Antibody side-chain swaps against a Shewanella PhoE-like phosphatase

The target is a broad-specificity, PhoE-like phosphatase from Shewanella, possibly just one domain of the protein. The site centers on a helix and extends over the adjoining loops and strands. No binder here was made or tested, so all structures and outcomes are computed.

Target sequence: MKITIKTLFVFAIIMLNGNALSAAEQATLNETKSKTIIVVRHAEKHNDGTRDPALSKKGTIRATALINVLPKLPLSQAIASNYQRTQLTLKPIADANNISIDIVGTADGLQEHITQIVELVNSSDGNSIVAGHSNTVPLIISALGGPKITPLTESDYGDLYLLSVKVTGEVSLEKHHFGK

Starting antibody Fv: VH: EVQLVESGPALVKPTQTLTLTCSFSGFSLSTSGMGVSWIRQPPGKALEWLALILRRFGADYITYSSSLKTRLTISKDTSKSQVVLTMTNMDPVDTATYYCARTDYTRRNPSFAFDLWGRGTLVTVSS VL: QPVLTQPPSASGTPGQRVTISCSGSSSIIGLYSISWYQQVPGTAPKLLIYGSKKRPSGVPDRFSGSKSATSASLAISGLQSEDEADYYCAAYDLRFLGRVVFGGGTKLTVL

Numbering runs sequentially along each chain, without an antibody scheme. At the start, the light chain lies along the target helix around E112, T115 and E119, while the heavy chain covers the stretch from N122 to D125. Each round is compared with the reference, meaning the best design so far.

Round 1 tries heavy-chain S32M+F57H, which ranks far worse. In the reference, S32 hydrogen-bonds to target D125, while F57 rests against target K35, D125 and V167 and bonds through its backbone to K33 and D125. The variant has no reliable pose to inspect. Methionine lacks serine's hydroxyl and histidine is more polar than phenylalanine, so either could be responsible.

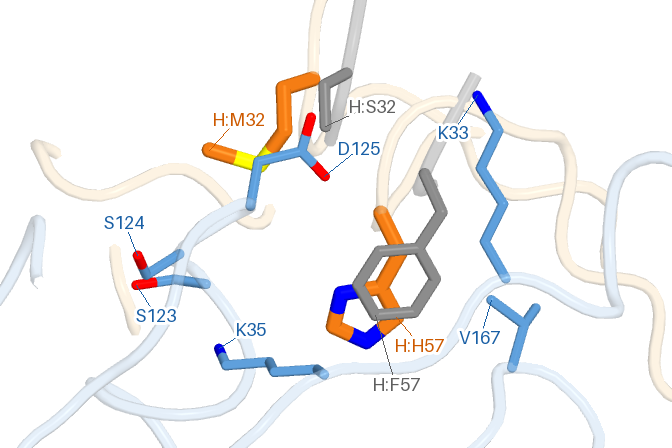
Heavy-chain S32M+F57H near target K33, K35, D125 and V167, with old side chains gray, new ones orange and target residues blue. Here and below, any dashes link polar atoms that lie close in one sampled model; the text follows the consensus of the predictions, so the two can differ.

Round 2 tries light-chain I29T+L31E, and it is predicted to be harmless, ranking about the same. T29 touches target Q111, where isoleucine had no lasting contact, and E31 sits against target A143 as leucine did. That spot apparently tolerates a charge, but the starting design remains the reference.

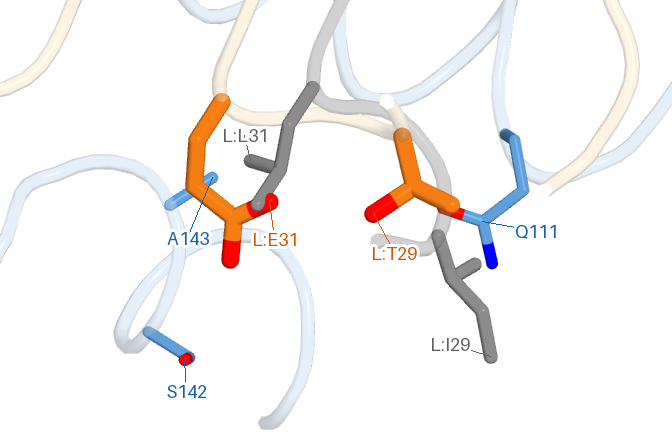
Light-chain L31E+I29T beside target Q111, S142 and A143.

Round 3 combines heavy-chain V36I+F57L with light-chain D93E and is predicted to stabilize the complex. L57 keeps the packing on target K35 and D125 and the backbone bond to D125, but gives up the K33 bond and, in this model, the V167 contact. Positions 36 and 93 have no steady target contact before or after. Elsewhere, light-chain A69 reaches target Q111 and light-chain F96 reaches target V165. An aromatic ring is evidently dispensable at 57, though no single swap can be credited. All three carry forward.

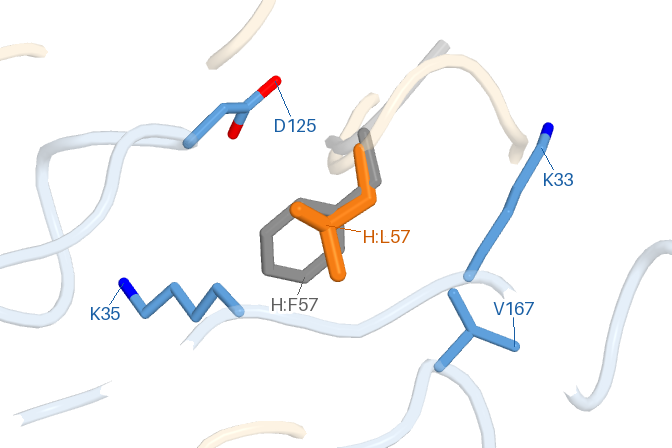
Heavy-chain F57L with target K33, K35, D125 and V167.

Round 4 tries light-chain G30N+F96W, which is expected to give a stronger binder. F96 lay against target V165 and G169. Tryptophan keeps both, extends onto V167 and hydrogen-bonds to its backbone. A broad ring with an NH donor plausibly suits this mix of nonpolar surface and exposed backbone, although the swap is not tried alone. Position 30 loses its backbone bond to target T115 here. Also gone are the salt bridge from heavy-chain R56 to target D125, the bond from light-chain K67 to target T115 and the new A69 contact. The pair joins the reference.

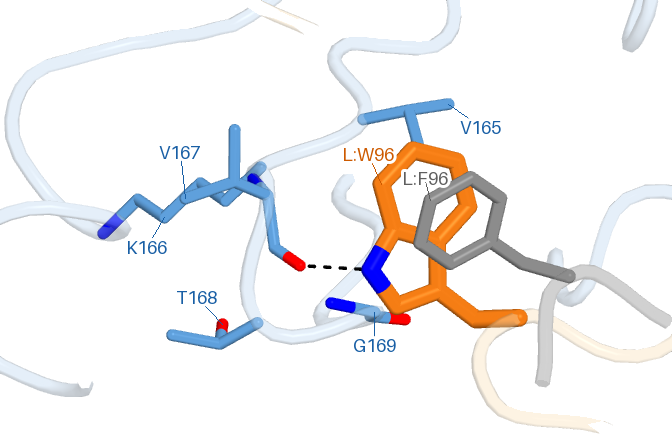
Light-chain F96W against target V165 through G169.

Round 5 pairs heavy-chain S111N with light-chain K53N, and is predicted to destabilize the complex severely. S111 had hydrogen-bonded to target E119, and K53 had formed a salt bridge with target D108. No dependable pose emerges. Asparagine may be too bulky for the serine's place, and it cannot supply lysine's charge or reach.

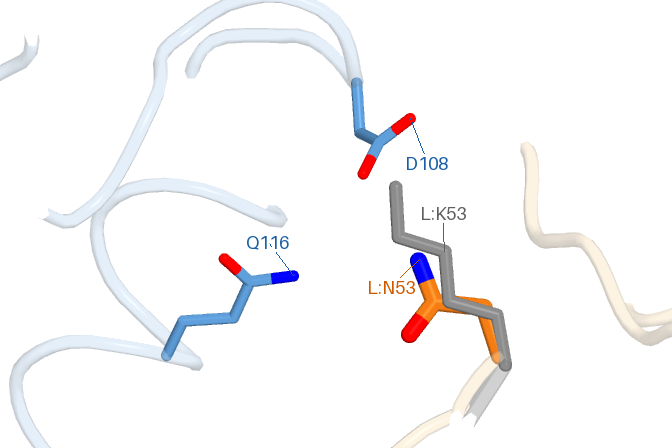
Light-chain K53N laid onto the earlier design's pose, near target D108 and Q116.

Round 6 tries heavy-chain S111D with light-chain L31H. It ranks far worse, without a trustworthy pose. Aspartate would replace a hydrogen-bond donor with a negative charge beside target E119, which should repel it. Histidine might also fit poorly where leucine touched target A143. Since position 31 accepted glutamate earlier and both replacements of S111 fare badly, the serine is the likelier explanation.

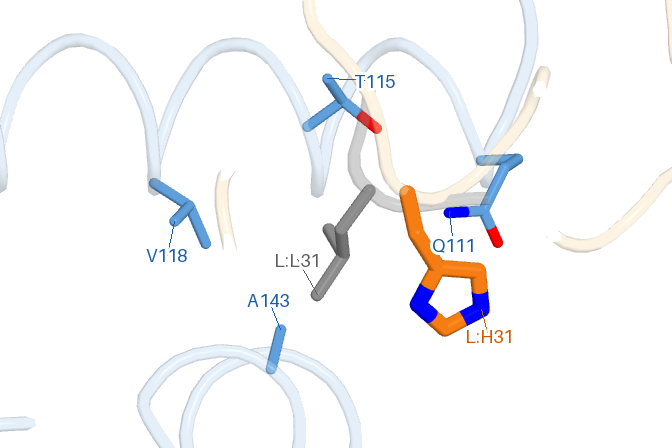
Light-chain L31H laid onto the earlier design's pose, with target Q111, T115, V118 and A143.

In round 7, heavy-chain S32N+A59G leaves the ranking about level. Asparagine preserves the hydrogen bond to target D125 and adds some packing, while glycine drops a marginal contact with target N30. Among other shifts, heavy-chain R56 regains its salt bridge, but heavy-chain Y61 and Y105 lose their bonds to the backbone of target V167 and E119, respectively. A small polar donor seems sufficient at 32. The reference is unchanged.

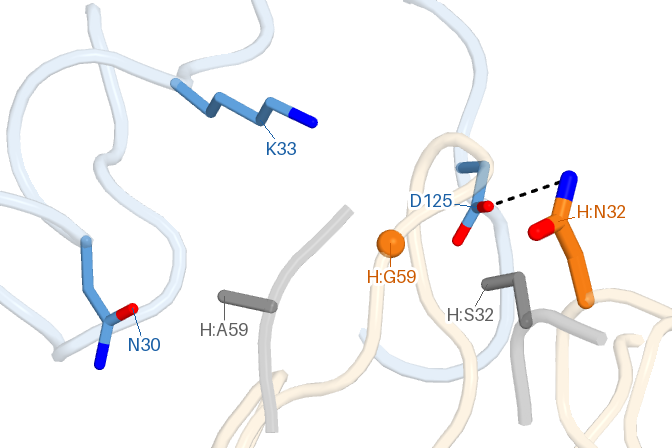
Heavy-chain S32N+A59G near target N30, K33 and D125.

Round 8 tries heavy-chain D60R with light-chain S52M, and the result is expected to be a weaker binder. S52 had hydrogen-bonded to target E112, whereas methionine only leans on it. A nonpolar chain beside a carboxylate is a plausible cost, even with the heavy-chain R56 salt bridge restored. Position 60 makes no steady target contact either way, but its charge reversal could act indirectly. Neither swap is kept.

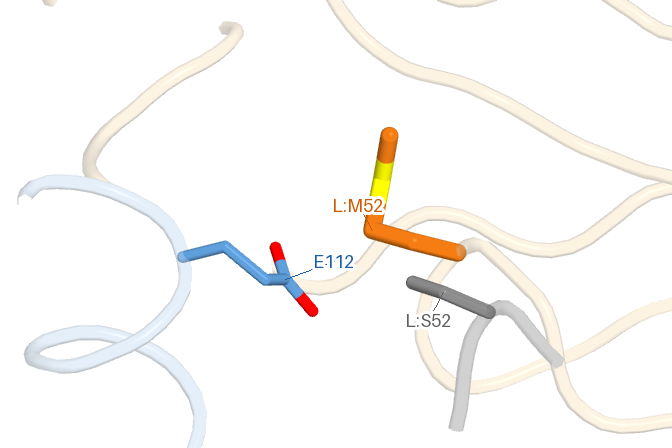
Light-chain S52M beside target E112.

Round 9 brings heavy-chain P110V with light-chain L94M and is predicted to be very harmful. Proline rested on target L120, while valine contacts S123 instead. Methionine retains leucine's packing on target V118 and E119 and adds T115, but the backbone bond to N122 disappears. In the heavy chain, Y105 loses its bond to target E119 and its packing on S123, and R107 loses a backbone bond to S123. Proline's rigidity may be what holds this CDR-H3 loop in shape.

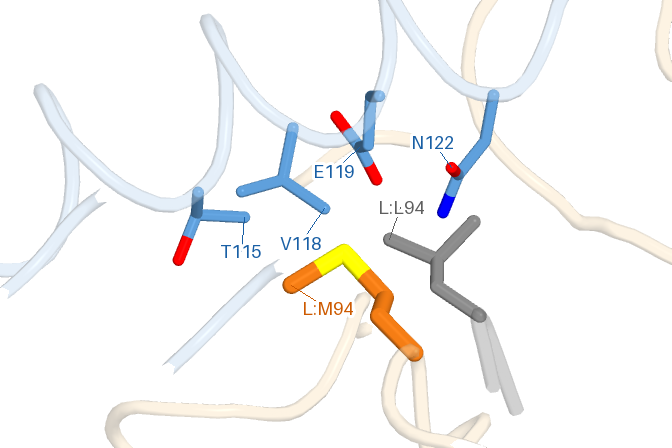
Light-chain L94M with target T115, V118, E119 and N122.

Round 10 tries heavy-chain R56Y+Y105F, which ranks far worse. R56 had bonded to the backbone of target N122, and Y105 to that of target E119, with both touching S123. The variant cannot be placed reliably. Tyrosine lacks arginine's charge and flexible reach, and phenylalanine lacks tyrosine's hydroxyl, so both may leave target backbone without a partner.

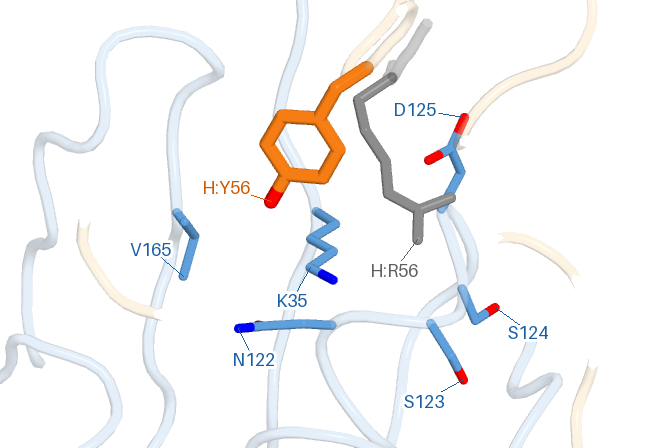
Heavy-chain R56Y laid onto the earlier design's pose, near target K35, N122, S123 and D125.

Round 11 combines heavy-chain P110A with light-chain L94F, and a much weaker binder is expected. The direct contacts explain little: alanine still touches target L120, and phenylalanine keeps leucine's contacts while adding target T115. However, heavy-chain Y105 and R107 lose the same bonds as in round 9, and heavy-chain Y61 loses its bond to target V167. That again suggests a disturbed CDR-H3, though the bulkier ring at 94 could also shift the antibody.

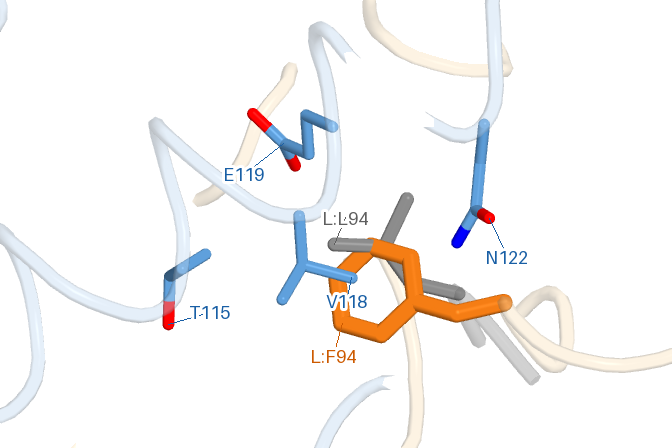
Light-chain L94F against target T115, V118, E119 and N122.

Round 12 tries light-chain Y32S+K54R, which is predicted to be helpful. Position 32 only grazes target T115 before and after, and 54 has no steady contact, so the cause is unclear. Heavy-chain R56 recovers its salt bridge to target D125 and light-chain K67 settles against target E112, while light-chain S52 loses its bond to E112. That loss suggests the bond itself was not the whole story in round 8. This variant becomes the reference.

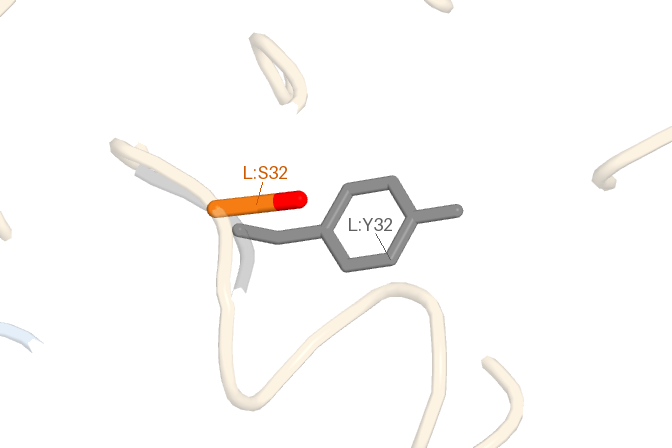
Light-chain Y32S, with no target residue close enough to be drawn.

Round 13 pairs heavy-chain P110M with light-chain L94K and is predicted to destabilize the complex greatly. No credible pose remains. Methionine removes the rigid ring that sat on target L120, and lysine brings a charge to where leucine covered target V118 and E119. Positions 110 and 94 have changed together each time, so their effects cannot be separated.

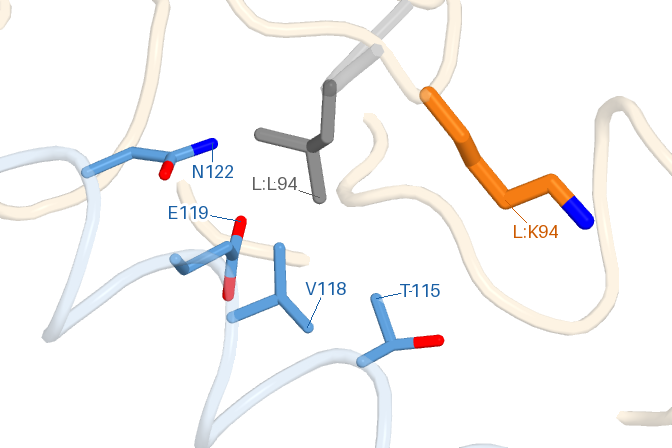
Light-chain L94K laid onto the earlier design's pose, with target T115, V118, E119 and N122.

Round 14 tries heavy-chain R56T+L57Y with light-chain N30Q. This ranks far worse and yields no reliable pose. Threonine is too short and neutral to reproduce the R56 links to target N122 and D125. Tyrosine may fit poorly where L57 now packs on target K35, D125 and V167, although phenylalanine once sat there. Glutamine could disturb N30, which in this reference touches target Q111 and bonds through its backbone to T115. The loss of arginine, shared with round 10, is a reasonable suspect.

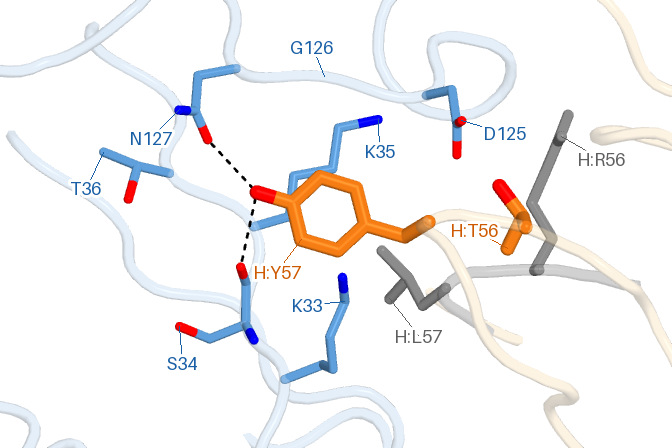
Heavy-chain L57Y+R56T near target K33, K35 and D125.

The best design is the one from round 12, carrying heavy-chain V36I+F57L and light-chain G30N+Y32S+K54R+D93E+F96W. It ranks far better than the start, with a confidently predicted interface in which light-chain W96 lies on target V167, T168 and G169 and bonds to the T168 backbone.

Final sequence: VH: EVQLVESGPALVKPTQTLTLTCSFSGFSLSTSGMGISWIRQPPGKALEWLALILRRLGADYITYSSSLKTRLTISKDTSKSQVVLTMTNMDPVDTATYYCARTDYTRRNPSFAFDLWGRGTLVTVSS VL: QPVLTQPPSASGTPGQRVTISCSGSSSIINLSSISWYQQVPGTAPKLLIYGSKRRPSGVPDRFSGSKSATSASLAISGLQSEDEADYYCAAYELRWLGRVVFGGGTKLTVL

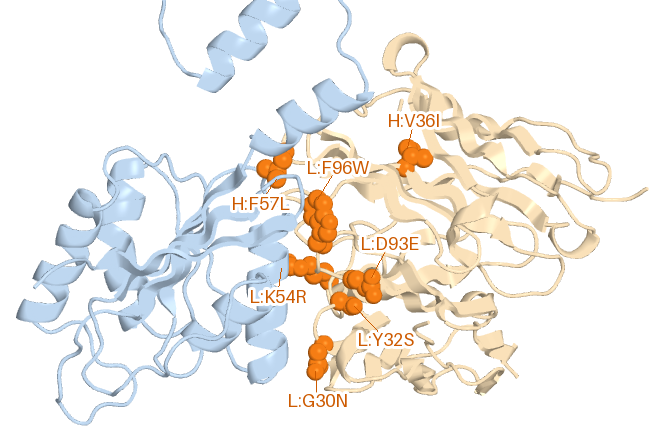
The whole final complex, with the target pale blue, the binder pale orange and side chains that differ from the start as orange spheres.

The predictions favor donors and positive charges facing this target's acidic residues. In the heavy chain, that means serine or asparagine at 32 and arginine at 56 for target D125, arginine at 107 for D102, and serine at 111 for E119. In the light chain, it means serine at 33 for target E119 and lysines at 53 and 67 for D108 and E112. For packing, they favor heavy-chain L57 and light-chain W96 around target V167, light-chain L94 on V118 and heavy-chain P110 on L120, with heavy-chain Y61 and Y105 bonding to target backbone.

Because the swaps come in groups, the warnings are inferences. The predictions argue against replacing heavy-chain R56, putting bulk or negative charge at heavy-chain 111, placing methionine at light-chain 52, and altering heavy-chain P110 together with light-chain L94.